A binder to the DUF5615 family PIN-like protein from a Flavobacteriales bacterium has to cover a helical surface of mixed character. Small nonpolar side chains and a methionine offer a patch to bury, while the charged groups beside them need either polar partners or continued access to water. Computation is the sole source of the structures and binding effects described here; none has been measured.

Target sequence: MRFVADESVDGHVVRALREAGHVVVYIADELASIKDQDVLEFAAGRNEVLLTEDKDFGDIVHKRRQRHAGVNLIRMNELVPADRVARILMVISVHEVHLKNAFTVISSKRVRIRPGR

Starting minibinder, 90 residues: SREQRLKAHVAFLVNVARSQLKSILQYMSDNDSKDPEVQEVLRKMVAAMEKTIAVAEKIMEDLDPNDPFVRAVKKLFKGFKAEADNVLAN

A model of the two together, with the target as the first chain:
């Protein structure tokens, strides 16, 4: 899959996704000081899924109705990095075809996929 | 050193693969392993773990194959793969 990861995403996750063969644009490497709305617009313009740990993207998508090509909101701060990476890789492997254009919340115990239009 | 960084990265991937295997075994325990949809999920979970292992094995190509660390990791991965194969056989 192809992703844009905002600066909130753990670098272990970005590295692991790239090693697993995914294309990941990591905002921390490419663009500095970009606002959340602009990050989502950047990912949408590339037709790529946004990865983020920033829950503010929930409001941006649901309340402000901003367009997107998919958002994966990661909510597993309680996990150590290896367990977080393991969980994310498993969720992507299992649900890949459903993540595009969806708003997805990934937690340690659940995956909640809200399909787009 | 580069060797120490490679070993640290492989050790991290061992922990990722171990966590993936734990999730596979838990999912099999919590679900009907004879259900075709459950089997498809298990197959995808095993594929993710095997890819993690393959990444680590590629990194270890840059290490001495006789190093006790490399031998220990290869033994662990053989065990992980065997457990995953048993899961998919059910």
């Amino acid at each position: 899959m192809r992703f844009v990861a905002d600066e909130s995403v753990d670098g272990h996750v970005v590295r692991a996704l790239r090693e697993a063969g995914h294309v990941v644009v990591y905002i921390a490497d490419e663009l500095a000081s970009i606002k959340d709305q602009d990050v989502l617009e950047f990912a949408a313009g590339r037709n790529e899924v946004l990865l983020t740990e920033d829950k503010d993207f929930g409001d941006i998508v649901h309340k402000r109705r901003q367009r997107h090509a998919g958002v994966n909101l990661i909510r597993m701060n309680e996990l150590v990095p290896a367990d977080r990476v393991a969980r994310i890789l498993m969720v992507i492997s299992v649900h890949e075809v459903h993540l595009k254009n969806a708003f997805t919340v990934i937690s340690s115990k659940r995956v909640r996929i809200r399909p787009g239009r | 050193s580069r060797e120490q960084r490679l070993k640290a990265h492989v050790a991290f991937l061992v922990n990722v693969a171990r966590s993936q295997l734990k999730s596979i075994l838990q999912y099999m325990s919590d679900n009907d392993s004879k259900d075709p949809e459950v089997q498809e999920v298990l197959r995808k979970m095993v594929a993710a773990m095997e890819k993690t292992i393959a990444v680590a094995e590629k990194i270890m190509e840059d290490l001495d194959p006789n190093d006790p660390f490399v031998r220990a990791v290869k033994k662990l991965f053989k065990g992980f793969k065997a457990e995953a194969d048993n899961v998919l056989a059910n």

On binder helix 1, Phe12 lies against target His12, Pro81, Ala82 and Val85, and Val16 against target Ala82, Val85 and Ala86. Binder His9 and Ser19 hydrogen-bond to target Glu19 and Asp83, respectively. Target Met90 is surrounded by binder Gln20 and Ile24 and, from helix 2, Met45 and Ala48. Each design is compared with the parent sequence, meaning the best so far.

Q20V is predicted to weaken binding greatly. Binder Gln20 rests against target Ala86 and Met90, whereas the valine variant cannot be placed reliably on the target. A shorter, beta-branched side chain may reach less far and suit the helix less well, though this is only an inference. The edit is dropped.

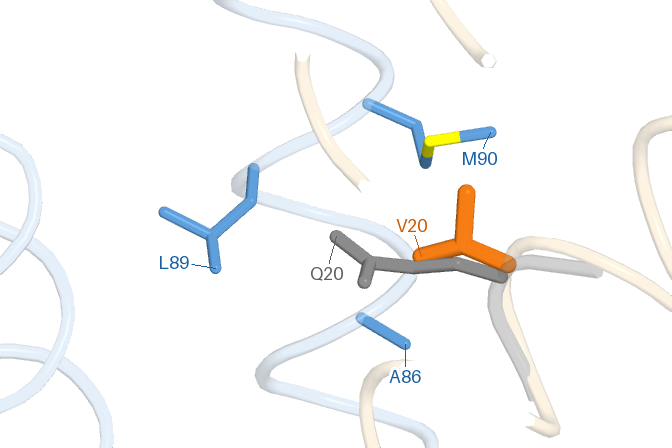
Q20V laid onto the parent's pose, with the old side chain gray, the new one orange, and target Ala86, Leu89 and Met90 blue. In every panel, a dashed line is a polar contact in that particular model; the description keeps to bonds found in a majority of the models.

The V41T design ranks far worse than the starting sequence and is set aside. Binder Val41, on helix 2, makes a nonpolar contact with target Val94. Threonine has nearly the same shape, with a hydroxyl replacing a methyl, but no dependable complex emerges to show whether that local difference is responsible.

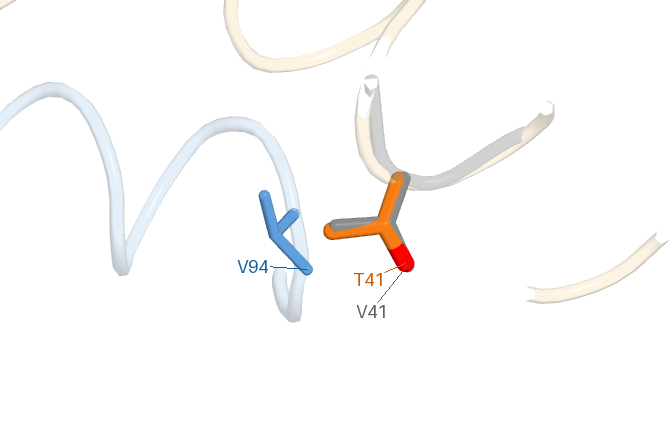
V41T superimposed on the parent's pose, beside target Val94.

With K81R, predicted affinity is much lower. Binder Lys81 sits on helix 3 without any lasting contact with the target, yet the arginine variant's placement is uncertain. The contacts do not explain so large an effect from an edit that conserves charge, and lysine stays.

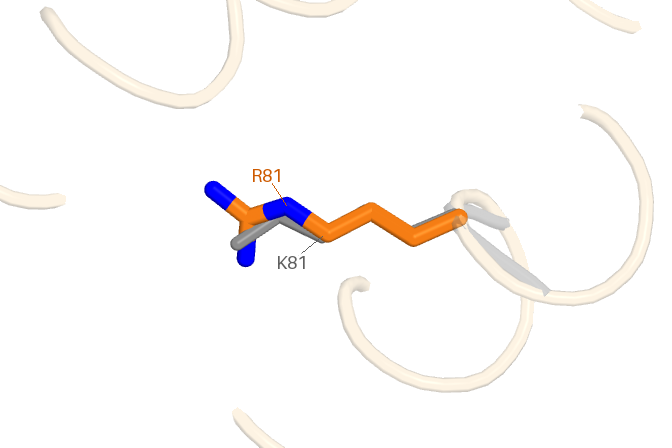
K81R laid onto the parent's pose, with no target residue near enough to draw.

S19Y ranks far below the parent sequence and is discarded. The small hydroxyl of binder Ser19 hydrogen-bonds to target Asp83, while tyrosine would hold its hydroxyl much farther out, beyond a ring. The variant has no well-defined binding mode, so the loss cannot be assigned to that bond.

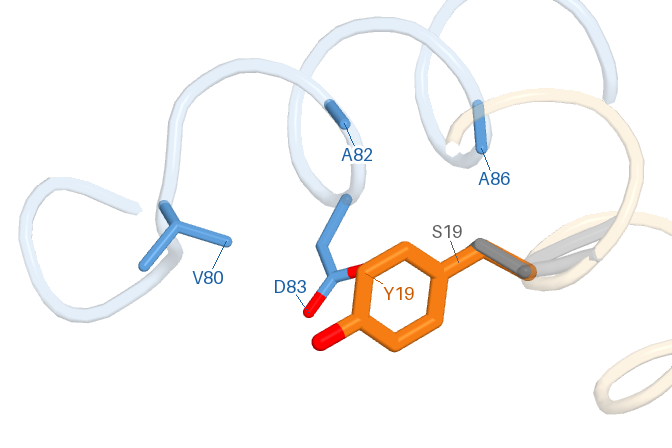
S19Y overlaid on the parent's pose, near target Val80, Ala82, Asp83 and Ala86.

S23L is predicted to strengthen binding. Binder Ser23, on helix 1, only grazes target Met90, but leucine lies against both Met90 and target Arg87. Arginine has a hydrocarbon stem beneath its charged tip, so both residues can offer surface to a nonpolar neighbour. That added packing, perhaps with leucine's preference for helices, is a plausible source of the gain. Elsewhere, binder His9 gains a hydrogen bond to target Arg15, and binder Ala48 loses its packing against target Met90. This design becomes the parent sequence.

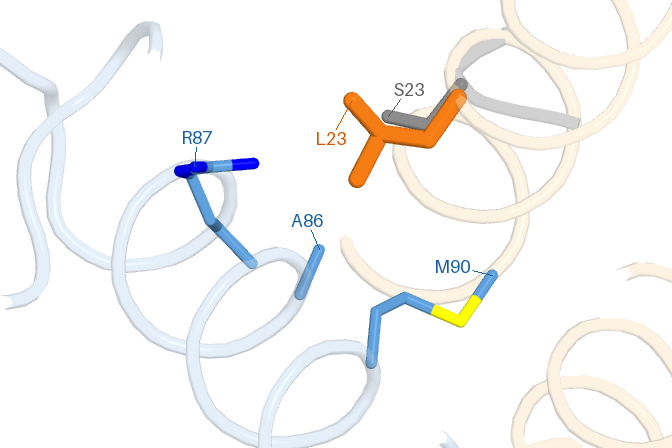
S23L with target Ala86, Arg87 and Met90.

Added to the S23L parent, Q20M ranks far worse. Methionine preserves roughly the reach with which binder Gln20 meets target Ala86 and Met90, while removing the polar amide. That looks chemically reasonable, but the modelled complex is unreliable and offers no explanation. Glutamine is retained.

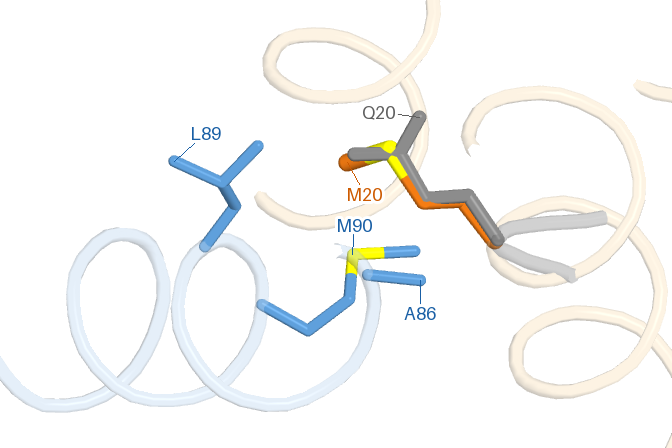
Q20M laid onto the parent's pose, near target Ala86, Leu89 and Met90.

Q4K leaves predicted affinity about the same. Neither glutamine nor lysine at this early position in binder helix 1 engages the target consistently, so the new charge has no evident partner there. Binder Leu23 picks up a contact with target Ala86 without apparent benefit, and the edit is not kept.

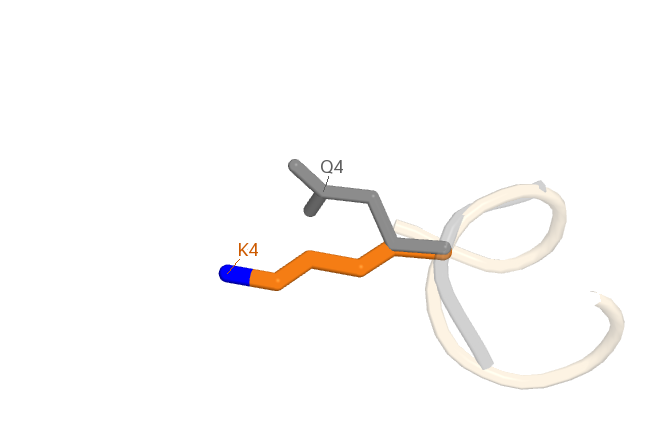
Q4K, with no target residue close enough to show.

For K51M, the prediction is much weaker binding. Binder Lys51, on helix 2, leans against target Ala20. Methionine keeps a long, flexible chain but gives up the charge, and the variant finds no convincing position on the target. A positive group may be useful near target Glu19, although the parent shows no salt bridge from this lysine. The edit is rejected.

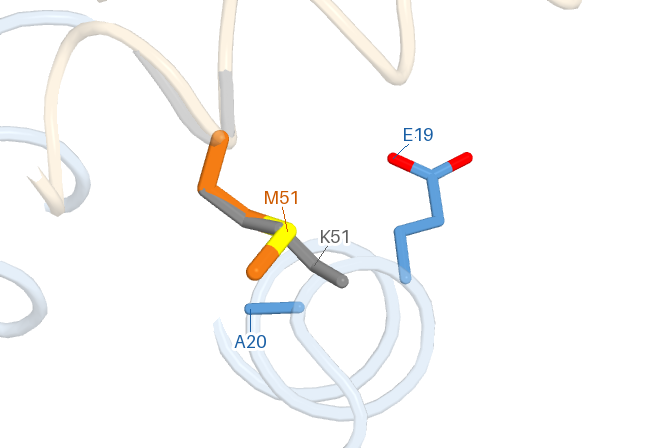
K51M superimposed on the parent's pose, beside target Glu19 and Ala20.

The G79E design ranks better than its parent. Position 79 lies on binder helix 3, where neither glycine nor glutamate maintains contact with the target, so direct contacts do not account for the gain. Glycine is a poor helix former, and replacing it may steady the fold that presents the binding helices; the added negative charge could also contribute. The parent sequence is now S23L+G79E.

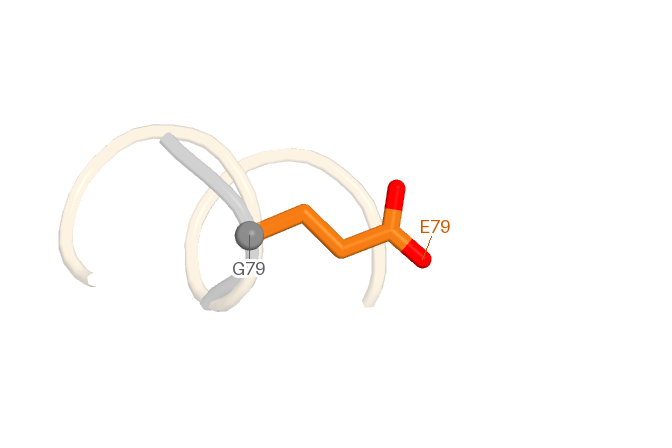
G79E, with no target residue within drawing range.

V38T ranks about level with this new parent and is not adopted. Binder position 38, on helix 2, has no regular partner on the target as either valine or threonine, which probably explains why the extra hydroxyl matters little.

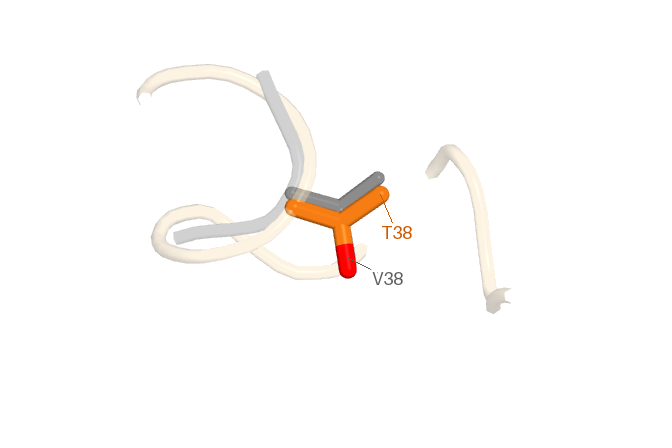
V38T, with no target residue near enough to appear.

Predicted binding is essentially unchanged by V87I. The edit adds a carbon to a nonpolar side chain near the end of binder helix 3, but neither version makes a persistent contact with the target. Valine remains.

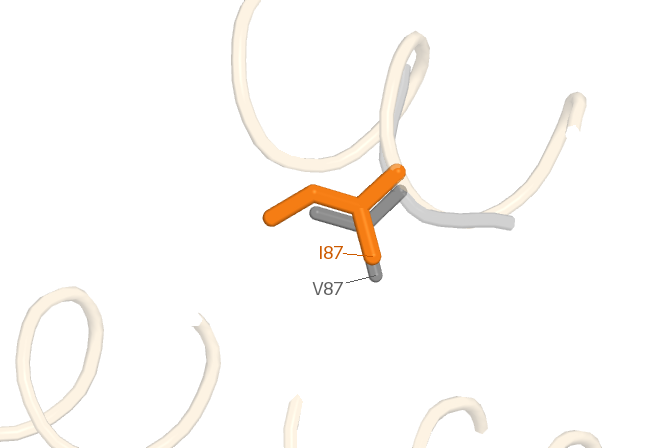
V87I, with no target residue close enough to draw.

L23Y gives about the same predicted affinity as the parent sequence. In this parent, binder Leu23 packs chiefly against target Arg87. Tyrosine covers target Arg87 and Met90 and hydrogen-bonds to the backbone of target Ser108, while binder Ala48 regains its contact with target Met90. The cost of stripping water from the hydroxyl or fixing the ring in place may offset these additions. Either large side chain appears to serve, and leucine is kept.

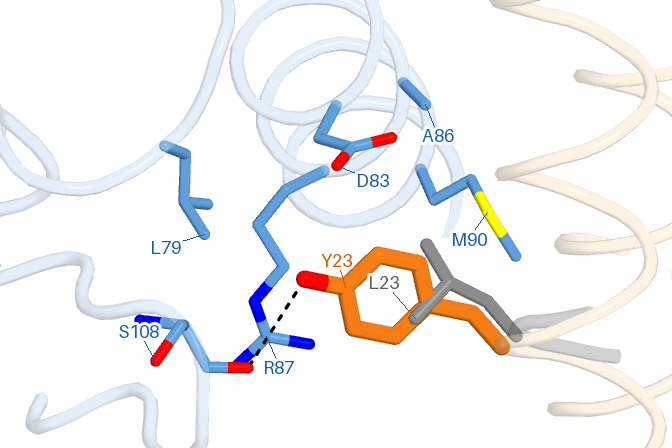
L23Y among target Asp83, Ala86, Arg87, Met90 and Ser108.

A48K is predicted to weaken binding. Binder Ala48, on helix 2, only brushes target Leu89, Met90 and Ser93, and lysine packs against all three. However, binder Lys44, a helical turn away, loses its packing against target Ser93 and Val94. The longer side chain may displace its neighbour while bringing a charge onto a largely nonpolar patch. Alanine stays.

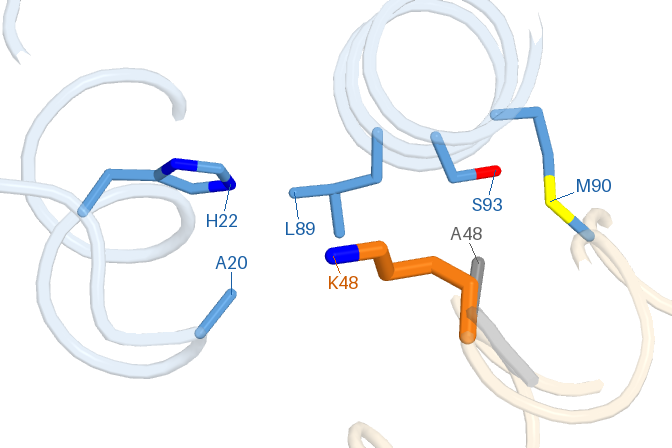
A48K with target Ala20, His22, Leu89, Met90 and Ser93.

On the S23L+G79E parent, V41T makes no appreciable difference to the ranking and is not carried forward. Binder Thr41 meets target Val94 as valine does, consistent with their similar shapes. The large loss from the same edit in the starting sequence may therefore reflect a fragile modelled complex more than an intolerance of the hydroxyl.

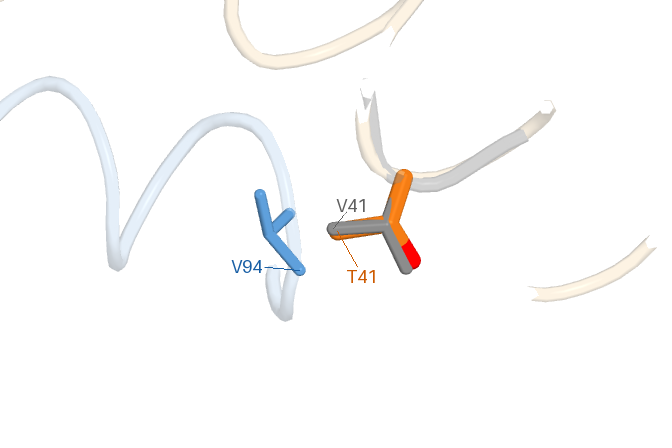
V41T beside target Val94.

The K74R design ranks alongside the parent sequence, which is retained. The edit conserves a positive charge on binder helix 3, and neither side chain settles against the target, so there seems little for the interface to respond to.

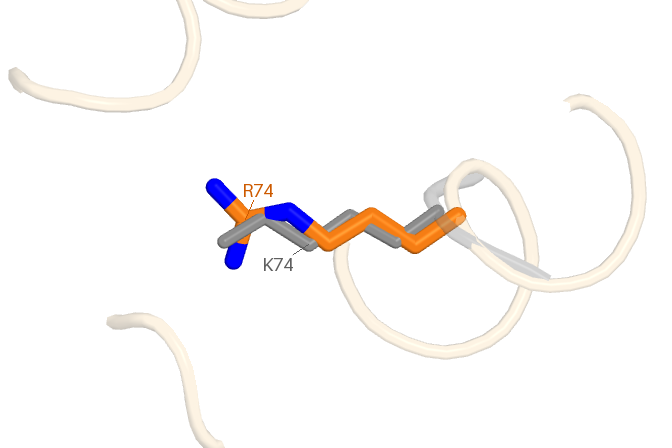
K74R, with no target residue near enough to show.

When Q20M is made in the S23L+G79E parent, predicted affinity holds roughly steady. Binder Met20 keeps glutamine's contacts with target Ala86 and Met90 and also reaches target Leu89. The amide thus seems dispensable here, although the extra nonpolar contact brings no clear reward, and glutamine stays. This design differs from the earlier Q20M design only by G79E, suggesting that an edit outside the interface can make the predicted complex more tolerant.

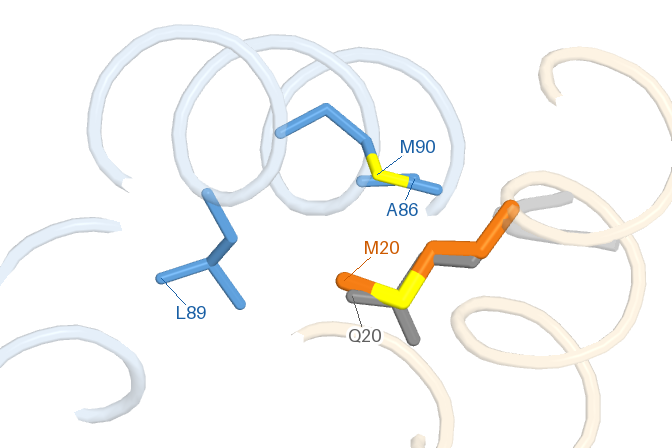
Q20M against target Ala86, Leu89 and Met90.

A54S is predicted to have little effect on binding and is left out. It adds a hydroxyl on binder helix 2, at a position where neither alanine nor serine is in sustained contact with the target.

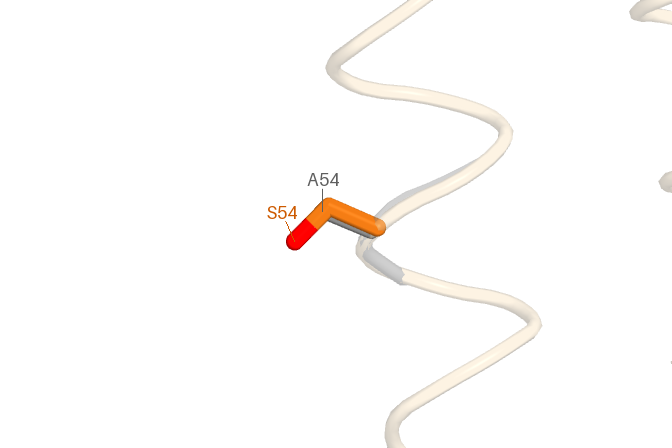
A54S, with no target residue close enough to appear.

S19Y, made in the S23L+G79E parent, ranks about the same. Binder Tyr19 gives up serine's hydrogen bond to target Asp83 but lies against both Asp83 and target Ala86. Ring packing may compensate for the lost bond, and the fit argues against simple crowding as the cause of the earlier S19Y result. Serine is kept.

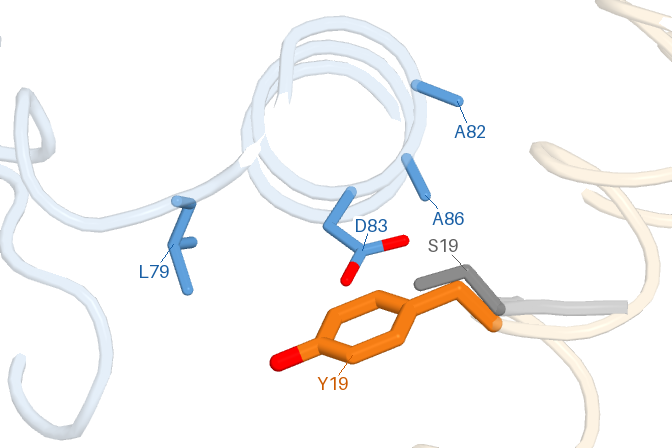
S19Y with target Leu79, Ala82, Asp83 and Ala86.

The best design overall is S23L+G79E, which ranks far better than the start and has a confidently predicted interface.

Final sequence: SREQRLKAHVAFLVNVARSQLKLILQYMSDNDSKDPEVQEVLRKMVAAMEKTIAVAEKIMEDLDPNDPFVRAVKKLFKEFKAEADNVLAN

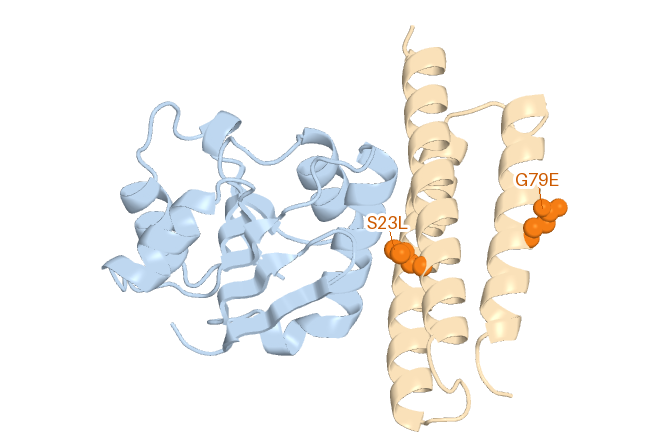
The whole final complex, with the target pale blue, the binder pale orange, and binder Leu23 and Glu79 as orange spheres.

The predictions favor a binder that lays two helices across the target's nonpolar patch. Aromatic Phe12 and aliphatic Val16 of the binder cover the region around target Ala82 and Val85. Binder Gln20, Ile24 and Met45 surround target Met90, and binder Val41 and Lys44 meet target Val94, with Lys44 also bonding to target Ser93. Binder His9 hydrogen-bonds to target Arg15 and Glu19, while binder Val55 and Lys51 rest on target Glu19 and Ala20, respectively. Many of these positions are never edited, so their importance is inferred from contacts alone.

Among the edited binder positions, the predictions favor a large side chain, leucine or tyrosine, at 23 against target Arg87, and glutamate over glycine at 79 in the supporting helix. With Leu23 and Glu79 in place, position 19 accepts serine or tyrosine, 20 glutamine or methionine, and 41 valine or threonine. Lysine is disfavored at 48, where small alanine fits. Valine at 20 and methionine at 51 are also disfavored, though both are tested only in the earlier, apparently less tolerant parents. Additional contacts alone do not guarantee higher predicted affinity, and an edit is best judged in the sequence that will carry it.